# Substitutions in a nanobody against ComF operon protein 2

The target is ComF operon protein 2 from bacterium 1XD42-8, possibly a single domain of it: MRPYRNVMELLVEQQLDAMAPTLHCCMCPICRNDVIAYALNQLPPHYVVSDQGELYLKVMALDSQPATDLITAITLAVRVVSAKPRHPAQPPLTPPQAAFASDLPPTI

The starting nanobody, numbered sequentially along its chain: QVQLVESGGGLVQAEGSLRLSCLVSGDIDVLVNIGWYRQAPGKQREFVARIYLFGQTEYADSVRGRFTISKDNSKKTLYLQMGSLQPEDTAVYYCRLLDYEDYWGQGTQVTVSS

A model of the two together, with the target as the first chain:
């Protein structure tokens, strides 16, 4: 099957994962997906259909301005998502976390 | 808690010009992904133009070269400068802000007579 894909999804995911150990924010699946989606919406997409096209865009993303824009979009996304978390106290609707996790979210 | 209010629509003759404005109010510090859509009678809503956080723009092919999108972060205002208007540009024009939530304005009517 011929996949077309937005290379920015990969770049945002990889950059967020690289930043995550130094971020002091919630990285649960809900928050992580919200951060990724928000950041992606602030950046123009770059669609490719081939591995050669993907490699070309990844190399171009190493320039200082595109790299700075990527980090800035993610930083804004983290601030926005952290200020408005979508996981209020709703314990029955967090089954993978609520069923077997002993940790409770901090007060917030 | 974000509101979008469009203005600047009206009746104009073909080849004329209009400038639409969209004022964004509420809890937002910077204009993020924001743009214009339009809906003609009996048709589905279609994309017109958008401007991303860092200023990159995209246009529908039908308006490229005739319409210019811009924003003013200090005024929290999005603009659409429409030139060389044709009767097929007749539609209700909507402002859309793609923040954490997806916000839409009420629309402003643009009518282009031949």
């Amino acid at each position: 099957m011929r996949p077309y894909r937005n290379v920015m999804e990969l770049l945002v995911e990889q950059q967020l994962d690289a930043m995550a150990p130094t971020l002091h924010c919630c990285m649960c699946p809900i928050c992580r997906n919200d951060v990724i989606a928000y950041a992606l919406n602030q950046l123009p997409p770059h669609y490719v259909v081939s591995d050669q096209g993907e490699l070309y865009l990844k190399v171009m993303a190493l320039d200082s301005q595109p790299a700075t824009d990527l980090i800035t979009a993610i930083t804004l996304a983290v601030r926005v998502v952290s200020a408005k978390p979508r996981h209020p106290a709703q314990p029955p609707l967090t089954p993978p976390q609520a069923a077997f996790a002993s940790d409770l979210p901090p007060t917030i | 808690q974000v509101q979008l209010v469009e203005s600047g629509g009206g009746l104009v003759q073909a080849e004329g010009s209009l400038r639409l404005s969209c004022l964004v109010s509420g809890d937002i510090d910077v204009l993020v992904n924001i743009g214009w859509y339009r809906q003609a009678p009996g048709k589905q809503r279609e994309f017109v133009a958008r401007i991303y956080l860092f200023g990159q723009t995209e246009y529908a092919d039908s308006v490229r070269g005739r319409f210019t999108i811009s924003k003013d972060n200090s005024k929290k205002t999005l603009y659409l400068q429409m030139g060389s208007l044709q009767p097929e540009d007749t539609a209700v024009y909507y402002c859309r802000l793609l923040d954490y939530e997806d916000y839409w304005g009420q629309g402003t009517q643009v009518t282009v007579s031949s």

All structures and binding outcomes here are computed predictions, with no experimental measurements behind them.

## Asp99Glu

Is the Asp99Glu design predicted to retain less affinity than the starting nanobody, our first baseline?

Yes, it retains less. In CDR3, Asp99 lies against target Tyr38 and hydrogen-bonds to it. Glutamate keeps the contact but loses that bond, while its backbone bonds to target Asn41 and binder Phe54 reaches target Ala73. The extra methylene probably puts the carboxylate out of position for Tyr38.

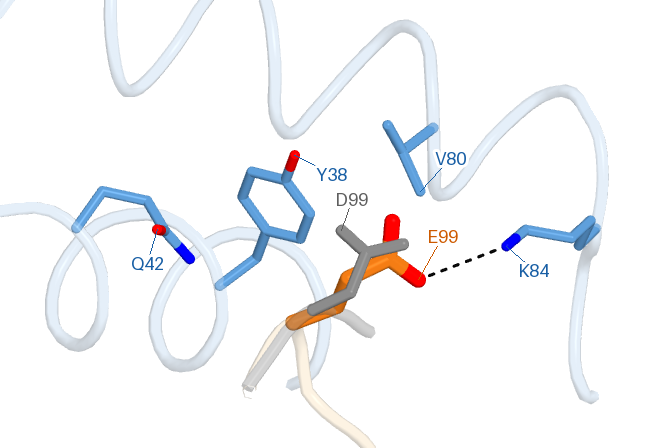
Asp99Glu near target Tyr38, Gln42, Val80 and Lys84, with the old binder overlaid on the new pose, the old side chain gray, the new one orange and target residues blue. These views use one predicted model apiece and draw its polar contacts as dashes; some don't hold up in repeat predictions, and the text doesn't count them.

## Leu98Gln

Imagine a design that differs from the baseline only by Leu98Gln. How would its predicted affinity compare?

It would be far lower. Leu98 in CDR3 rests against target Asn41, and its backbone hydrogen-bonds to target Gln42. With glutamine, no reliable bound arrangement emerges. A polar amide may be poorly accommodated where a hydrocarbon side chain sat.

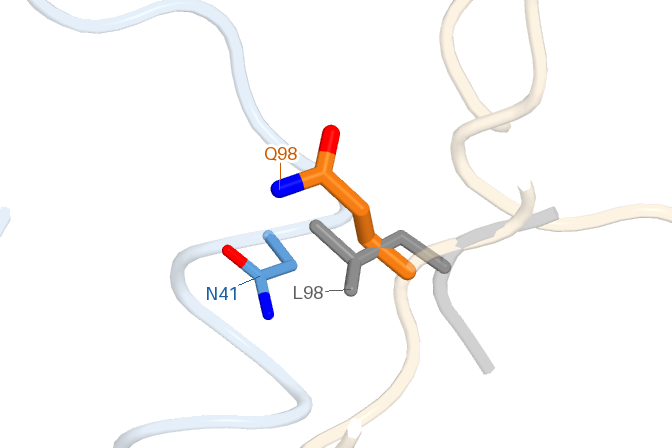
Leu98Gln beside target Asn41.

## Leu53Gln

Is the predicted binding of Leu53Gln better, worse or tied?

Better, and this design becomes the baseline. Both side chains at this CDR2 position touch target Gln42, and the backbone-to-backbone hydrogen bond with it persists. Binder Val32 now meets target Tyr38 and binder Phe54 meets target Ala73, while binder Asn33 and Leu98 lose their backbone bonds to Gln42. The benefit may come from this resettling, since glutamine adds no bond of its own.

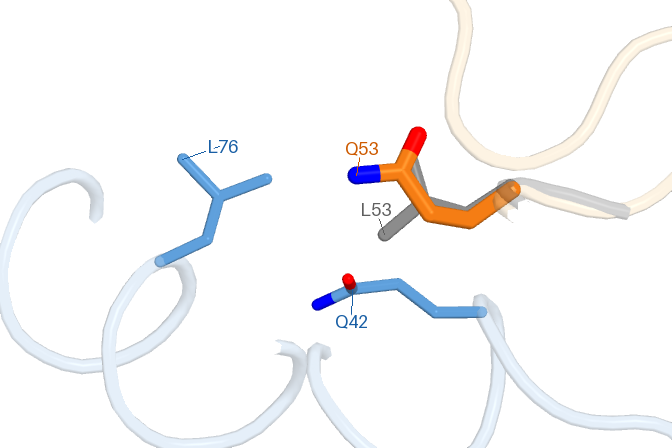
Leu53Gln with target Gln42 and Leu76.

## Tyr52Leu

Is Tyr52Leu expected to disrupt association with the target?

Yes, severely. Tyr52 in CDR2 lies across target Gln42, Leu43 and Pro44, where a helix gives way to a loop. The leucine design cannot be placed on the target with confidence. Aromatic rings stack well against proline and peptide bonds, and leucine presumably cannot supply that broad, flat face.

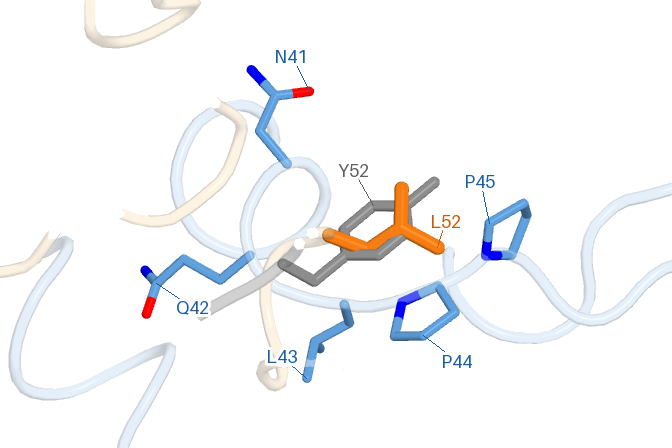
Tyr52Leu overlaid on the earlier design's pose, with target Asn41 through Pro45.

## Asp27Leu

Is Asp27Leu a gain-of-affinity substitution in the model?

No, it reduces predicted affinity. In the baseline, Asp27 of CDR1 forms a salt bridge with target Lys84, whereas leucine offers only a backbone hydrogen bond. Binder Asp99 also trades its bond to target Tyr38 for a backbone bond to target Asn41, and binder Tyr100 loses its contact with target Val80 and its bond to the Lys84 backbone. The charge pair may help steady neighboring CDR3.

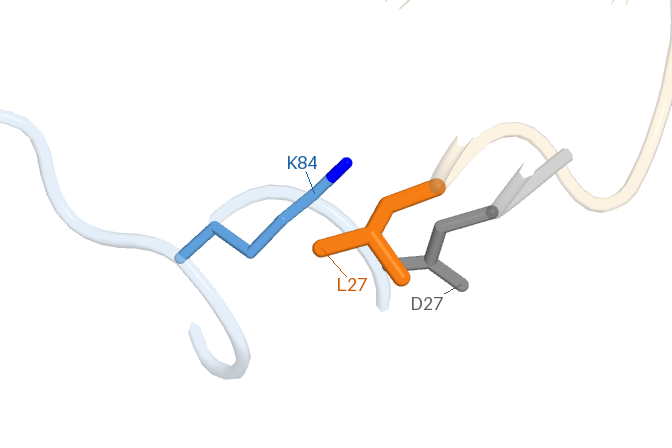
Asp27Leu beside target Lys84.

## Gln56Tyr

Does Gln56Tyr weaken or strengthen predicted binding?

It weakens it greatly. Gln56 in CDR2 touches target Pro44, and so does tyrosine. The contacts do not explain the drop, although a rigid ring may fit this spot less well than a flexible amide.

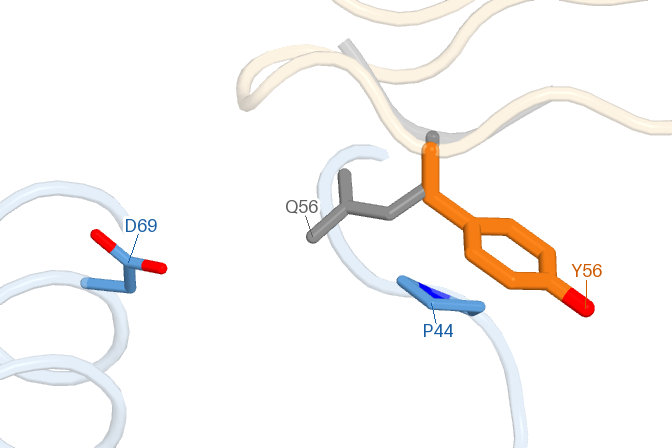
Gln56Tyr with target Pro44 and Asp69.

## Gln53His

Should the Gln53His design be expected to retain less affinity than the baseline?

Yes, it retains less. Histidine preserves glutamine's contact and backbone bond with target Gln42, and even adds a hydrogen bond to it. However, the pose shifts. Binder Val30 reaches target Leu76, binder Asp99 exchanges its bond to target Tyr38 for a backbone bond to target Asn41, and binder Tyr100 loses target Val80 and its bond to the target's Lys84 backbone. The local gain apparently costs more elsewhere.

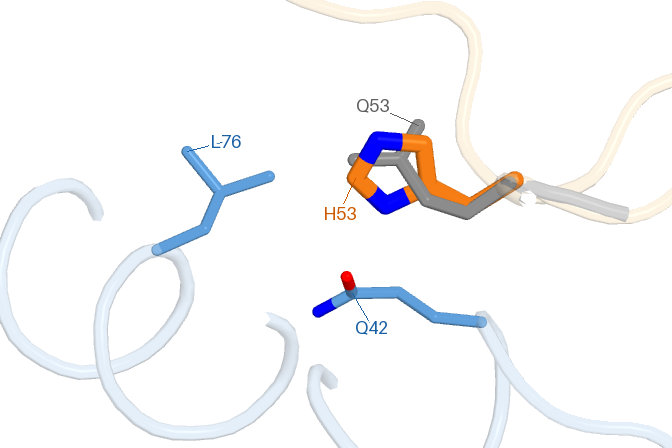
Gln53His with target Gln42 and Leu76.

## Tyr100Asp

If Tyr100Asp is the only difference from the baseline, how does predicted affinity compare?

It is roughly unchanged, and the baseline stays. Tyr100 in CDR3 touches target Asp34, Tyr38, Val80, Val81, Lys84 and Arg86, hydrogen-bonding to Asp34 and to the backbones of Lys84 and Arg86. In a shifted pose, aspartate replaces all this with a salt bridge to Lys84. Either the charge pair compensates or the ring contributes less than its many contacts suggest.

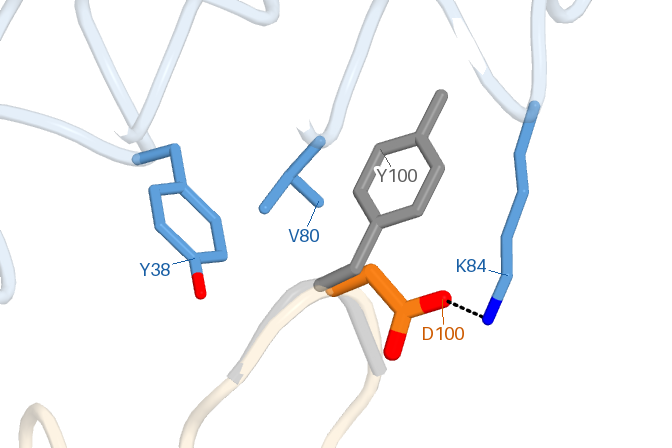
Tyr100Asp near target Tyr38, Val80 and Lys84, with the old binder overlaid on the new pose.

## Leu98Ile

Does Leu98Ile come out better, worse or tied in predicted binding?

About tied, so leucine stays. Isoleucine sits against target Asn41 just as leucine does. Given the result with glutamine, nonpolar bulk seems to matter more here than where the side chain branches.

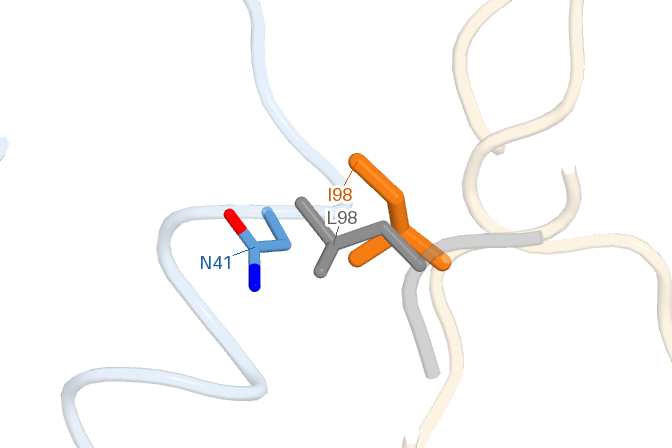
Leu98Ile beside target Asn41.

## Tyr52Arg

Does Tyr52Arg disrupt the modelled association?

Yes, drastically. Tyrosine's contacts with target Gln42, Leu43 and Pro44 give way to no dependable binding pose. Arginine has length and a flat tip, but it is flexible and charged, and is probably a poor substitute for a ring on this uncharged stretch.

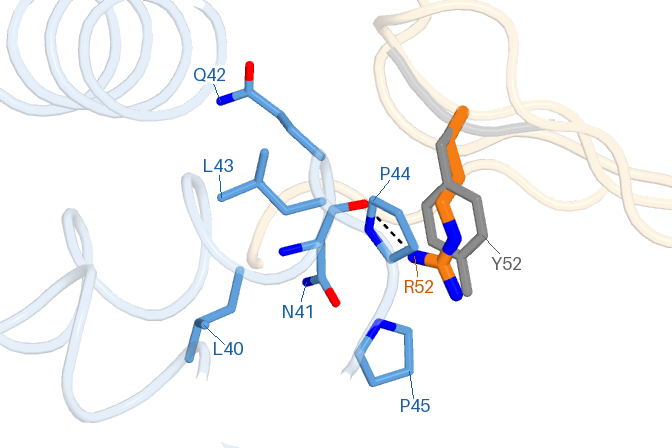
Tyr52Arg with target Leu40 through Pro45.

## Gln56Asn

Is Gln56Asn predicted to be a gain-of-affinity substitution?

No, it reduces affinity. Asparagine keeps the amide and still touches target Pro44, so the contacts again leave the loss unexplained. With both a shorter and a bulkier residue faring worse, glutamine's particular reach and flexibility may be what suits the position.

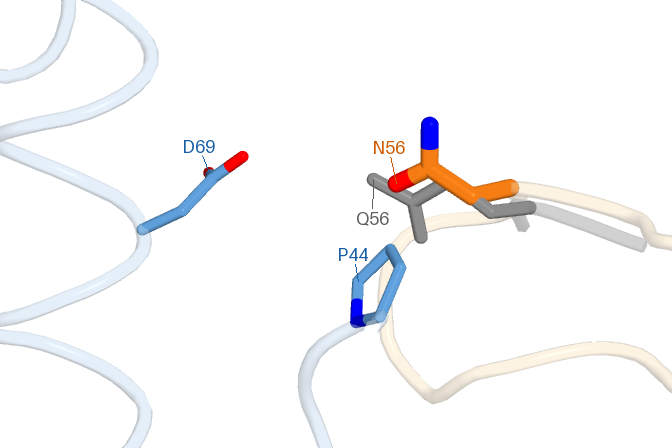
Gln56Asn with target Pro44 and Asp69.

## Asp99Met

Is Asp99Met expected to weaken or strengthen binding?

It weakens it. Like glutamate, methionine touches target Tyr38 without aspartate's hydrogen bond, and its backbone bonds to target Asn41. Binder Asp27 gains packing against target Lys84, but binder Tyr100 loses target Val80 and its bond to the Lys84 backbone. Both longer replacements suggest that Tyr38 is best met by a short hydrogen-bond acceptor.

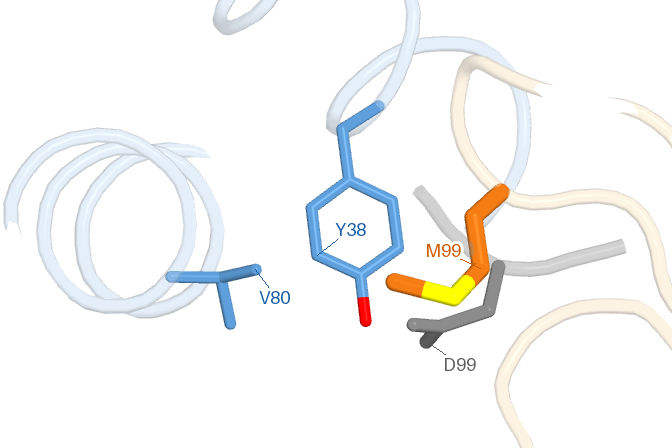
Asp99Met with target Tyr38 and Val80.

## Asp27Ser

Does the Asp27Ser design retain less predicted affinity than the baseline?

Yes, it holds less. Serine hydrogen-bonds to target Lys84 in place of the salt bridge. As with leucine here, binder Asp99 swaps its bond to target Tyr38 for a backbone bond to target Asn41, and binder Tyr100 loses its bond to the Lys84 backbone. Polarity alone seems insufficient, which points to the negative charge.

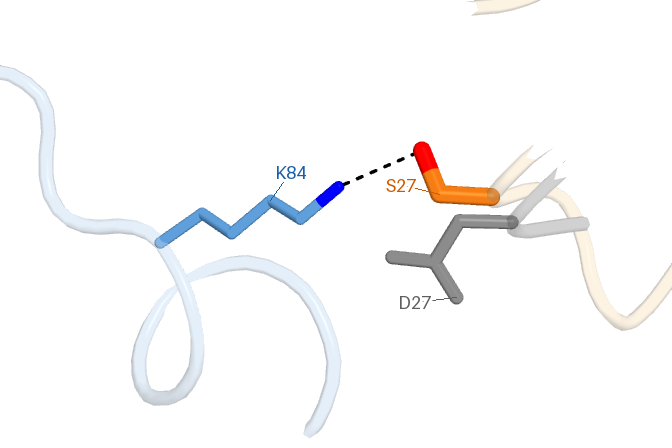
Asp27Ser beside target Lys84.

## Tyr52Ile

Imagine the baseline altered only by Tyr52Ile. Where would its predicted affinity stand?

Far lower. The ring that covers target Gln42, Leu43 and Pro44 is gone, and no convincing complex is found. Isoleucine fares like leucine and arginine, suggesting that neither hydrophobicity nor length can replace tyrosine's shape.

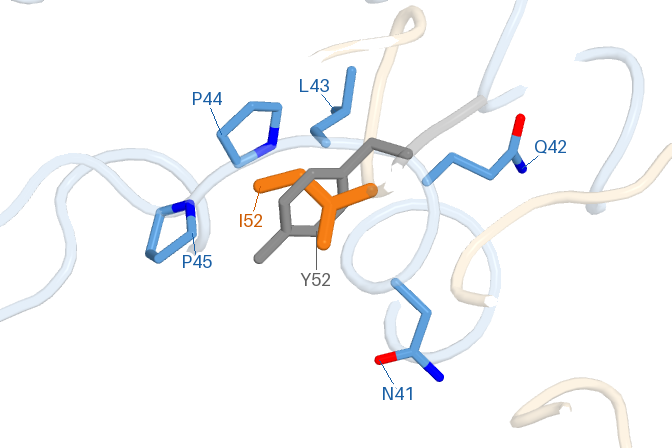
Tyr52Ile overlaid on the earlier design's pose, with target Asn41 through Pro45.

## Leu98Gly

Is Leu98Gly better, worse or a tie for predicted binding?

Worse. Glycine replaces leucine's packing against target Asn41 with a backbone hydrogen bond. Binder Val30 gains target Leu76 and the backbone of binder Asp99 bonds to Asn41, but Asp99 loses its bond to target Tyr38, and binder Tyr100 no longer presses against target Asp34 or Val80. A nonpolar side chain here probably braces CDR3, though having none costs less than glutamine does in the earlier baseline.

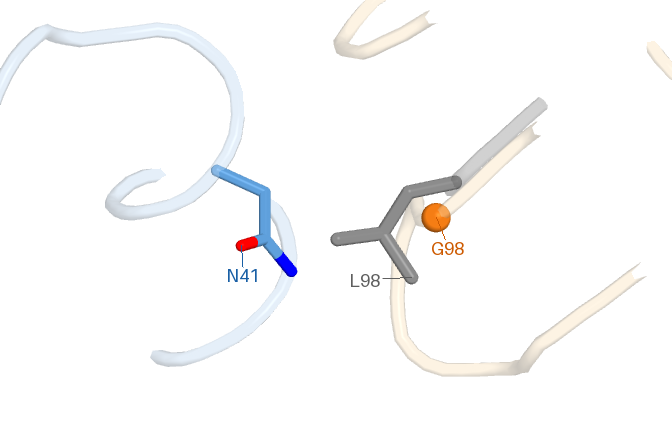
Leu98Gly beside target Asn41.

## Val32Ile

Is Val32Ile predicted to disrupt association with the target?

No, it promotes association, and this design becomes the baseline. Valine and isoleucine at this CDR1 position both touch target Tyr38 and Gln42, which lie a helical turn apart. With the partners unchanged, the extra carbon plausibly fills the space between them more snugly.

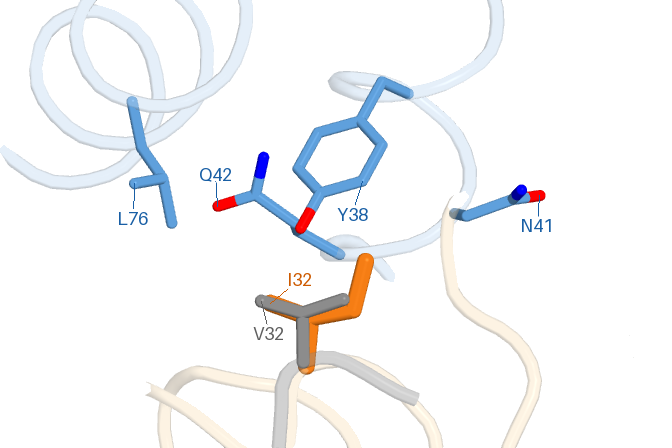
Val32Ile with target Tyr38, Asn41, Gln42 and Leu76.

## Tyr100Ile

Does Tyr100Ile bring a gain in predicted affinity?

No, affinity is about the same, and tyrosine is kept. In this baseline, Tyr100 touches target Asp34, Val80, Val81 and Lys84, with hydrogen bonds to Asp34 and the Lys84 backbone. Isoleucine simply nestles against target Tyr38 and Val80. This patch mixes charged and nonpolar groups, which may be why it accepts residues as different as tyrosine, aspartate and isoleucine.

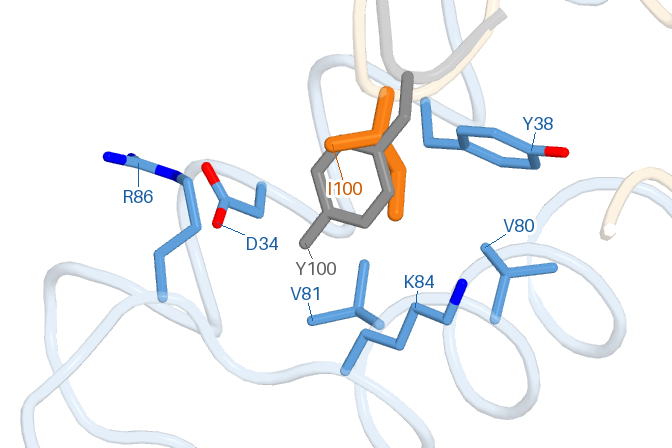
Tyr100Ile with target Asp34, Tyr38, Val80, Val81, Lys84 and Arg86.

## Phe54Leu

Does Phe54Leu weaken or strengthen binding in the model?

It weakens it sharply. Phe54 in CDR2 spans target Leu43, Asp69, Thr72 and Ala73, while leucine reaches only Asp69. Binder Gln53 loses its backbone bond to target Gln42, and binder Asp99 its bond to target Tyr38. New packing by binder Ile32 and Asn33 against target Asn41, and by binder Asp27 against target Lys84, does not compensate. The ring likely anchors CDR2 between the target's loop and helix.

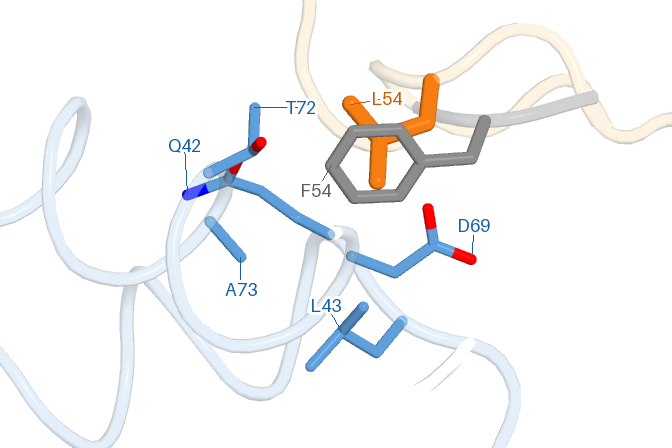
Phe54Leu with target Gln42, Leu43, Asp69, Thr72 and Ala73.

## What this target wants from a binder

The best design overall is Val32Ile/Leu53Gln, predicted to bind far better than the starting nanobody, with moderate confidence in its modelled interface: QVQLVESGGGLVQAEGSLRLSCLVSGDIDVLINIGWYRQAPGKQREFVARIYQFGQTEYADSVRGRFTISKDNSKKTLYLQMGSLQPEDTAVYYCRLLDYEDYWGQGTQVTVSS

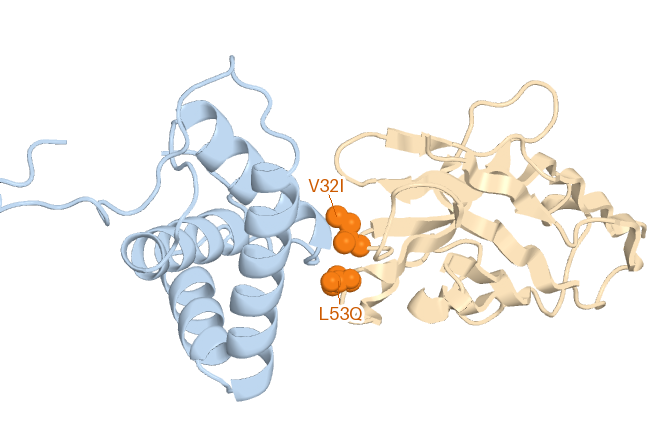
The whole final complex, with the target pale blue, the binder pale orange and the side chains that differ from the start shown as orange spheres.

The predictions favor keeping the aromatic residues of CDR2: Tyr52 over target Gln42, Leu43 and Pro44, and Phe54 against target Leu43, Asp69, Thr72 and Ala73. Every nonaromatic replacement tried is very costly. Nearby, they prefer glutamine at binder position 53, whose backbone pairs with target Gln42, and at binder position 56, beside target Pro44.

Along the target helix bearing Tyr38, Asn41 and Gln42, they favor isoleucine at binder position 32 and leucine or isoleucine at 98. Binder Asn33, never varied, hydrogen-bonds to the Asn41 backbone. Aspartate is preferred both at binder position 99, to bond with target Tyr38, and at 27, to pair with target Lys84. Binder position 100 is the tolerant one, despite tyrosine's many contacts.

The predictions argue against removing the charge at binder position 27, lengthening 99, putting glutamine or glycine at 98, histidine at 53, or tyrosine or asparagine at 56. They also caution against judging a substitution by a new hydrogen bond alone, since several designs gain one while losing the bond between binder Asp99 and target Tyr38, and fare worse.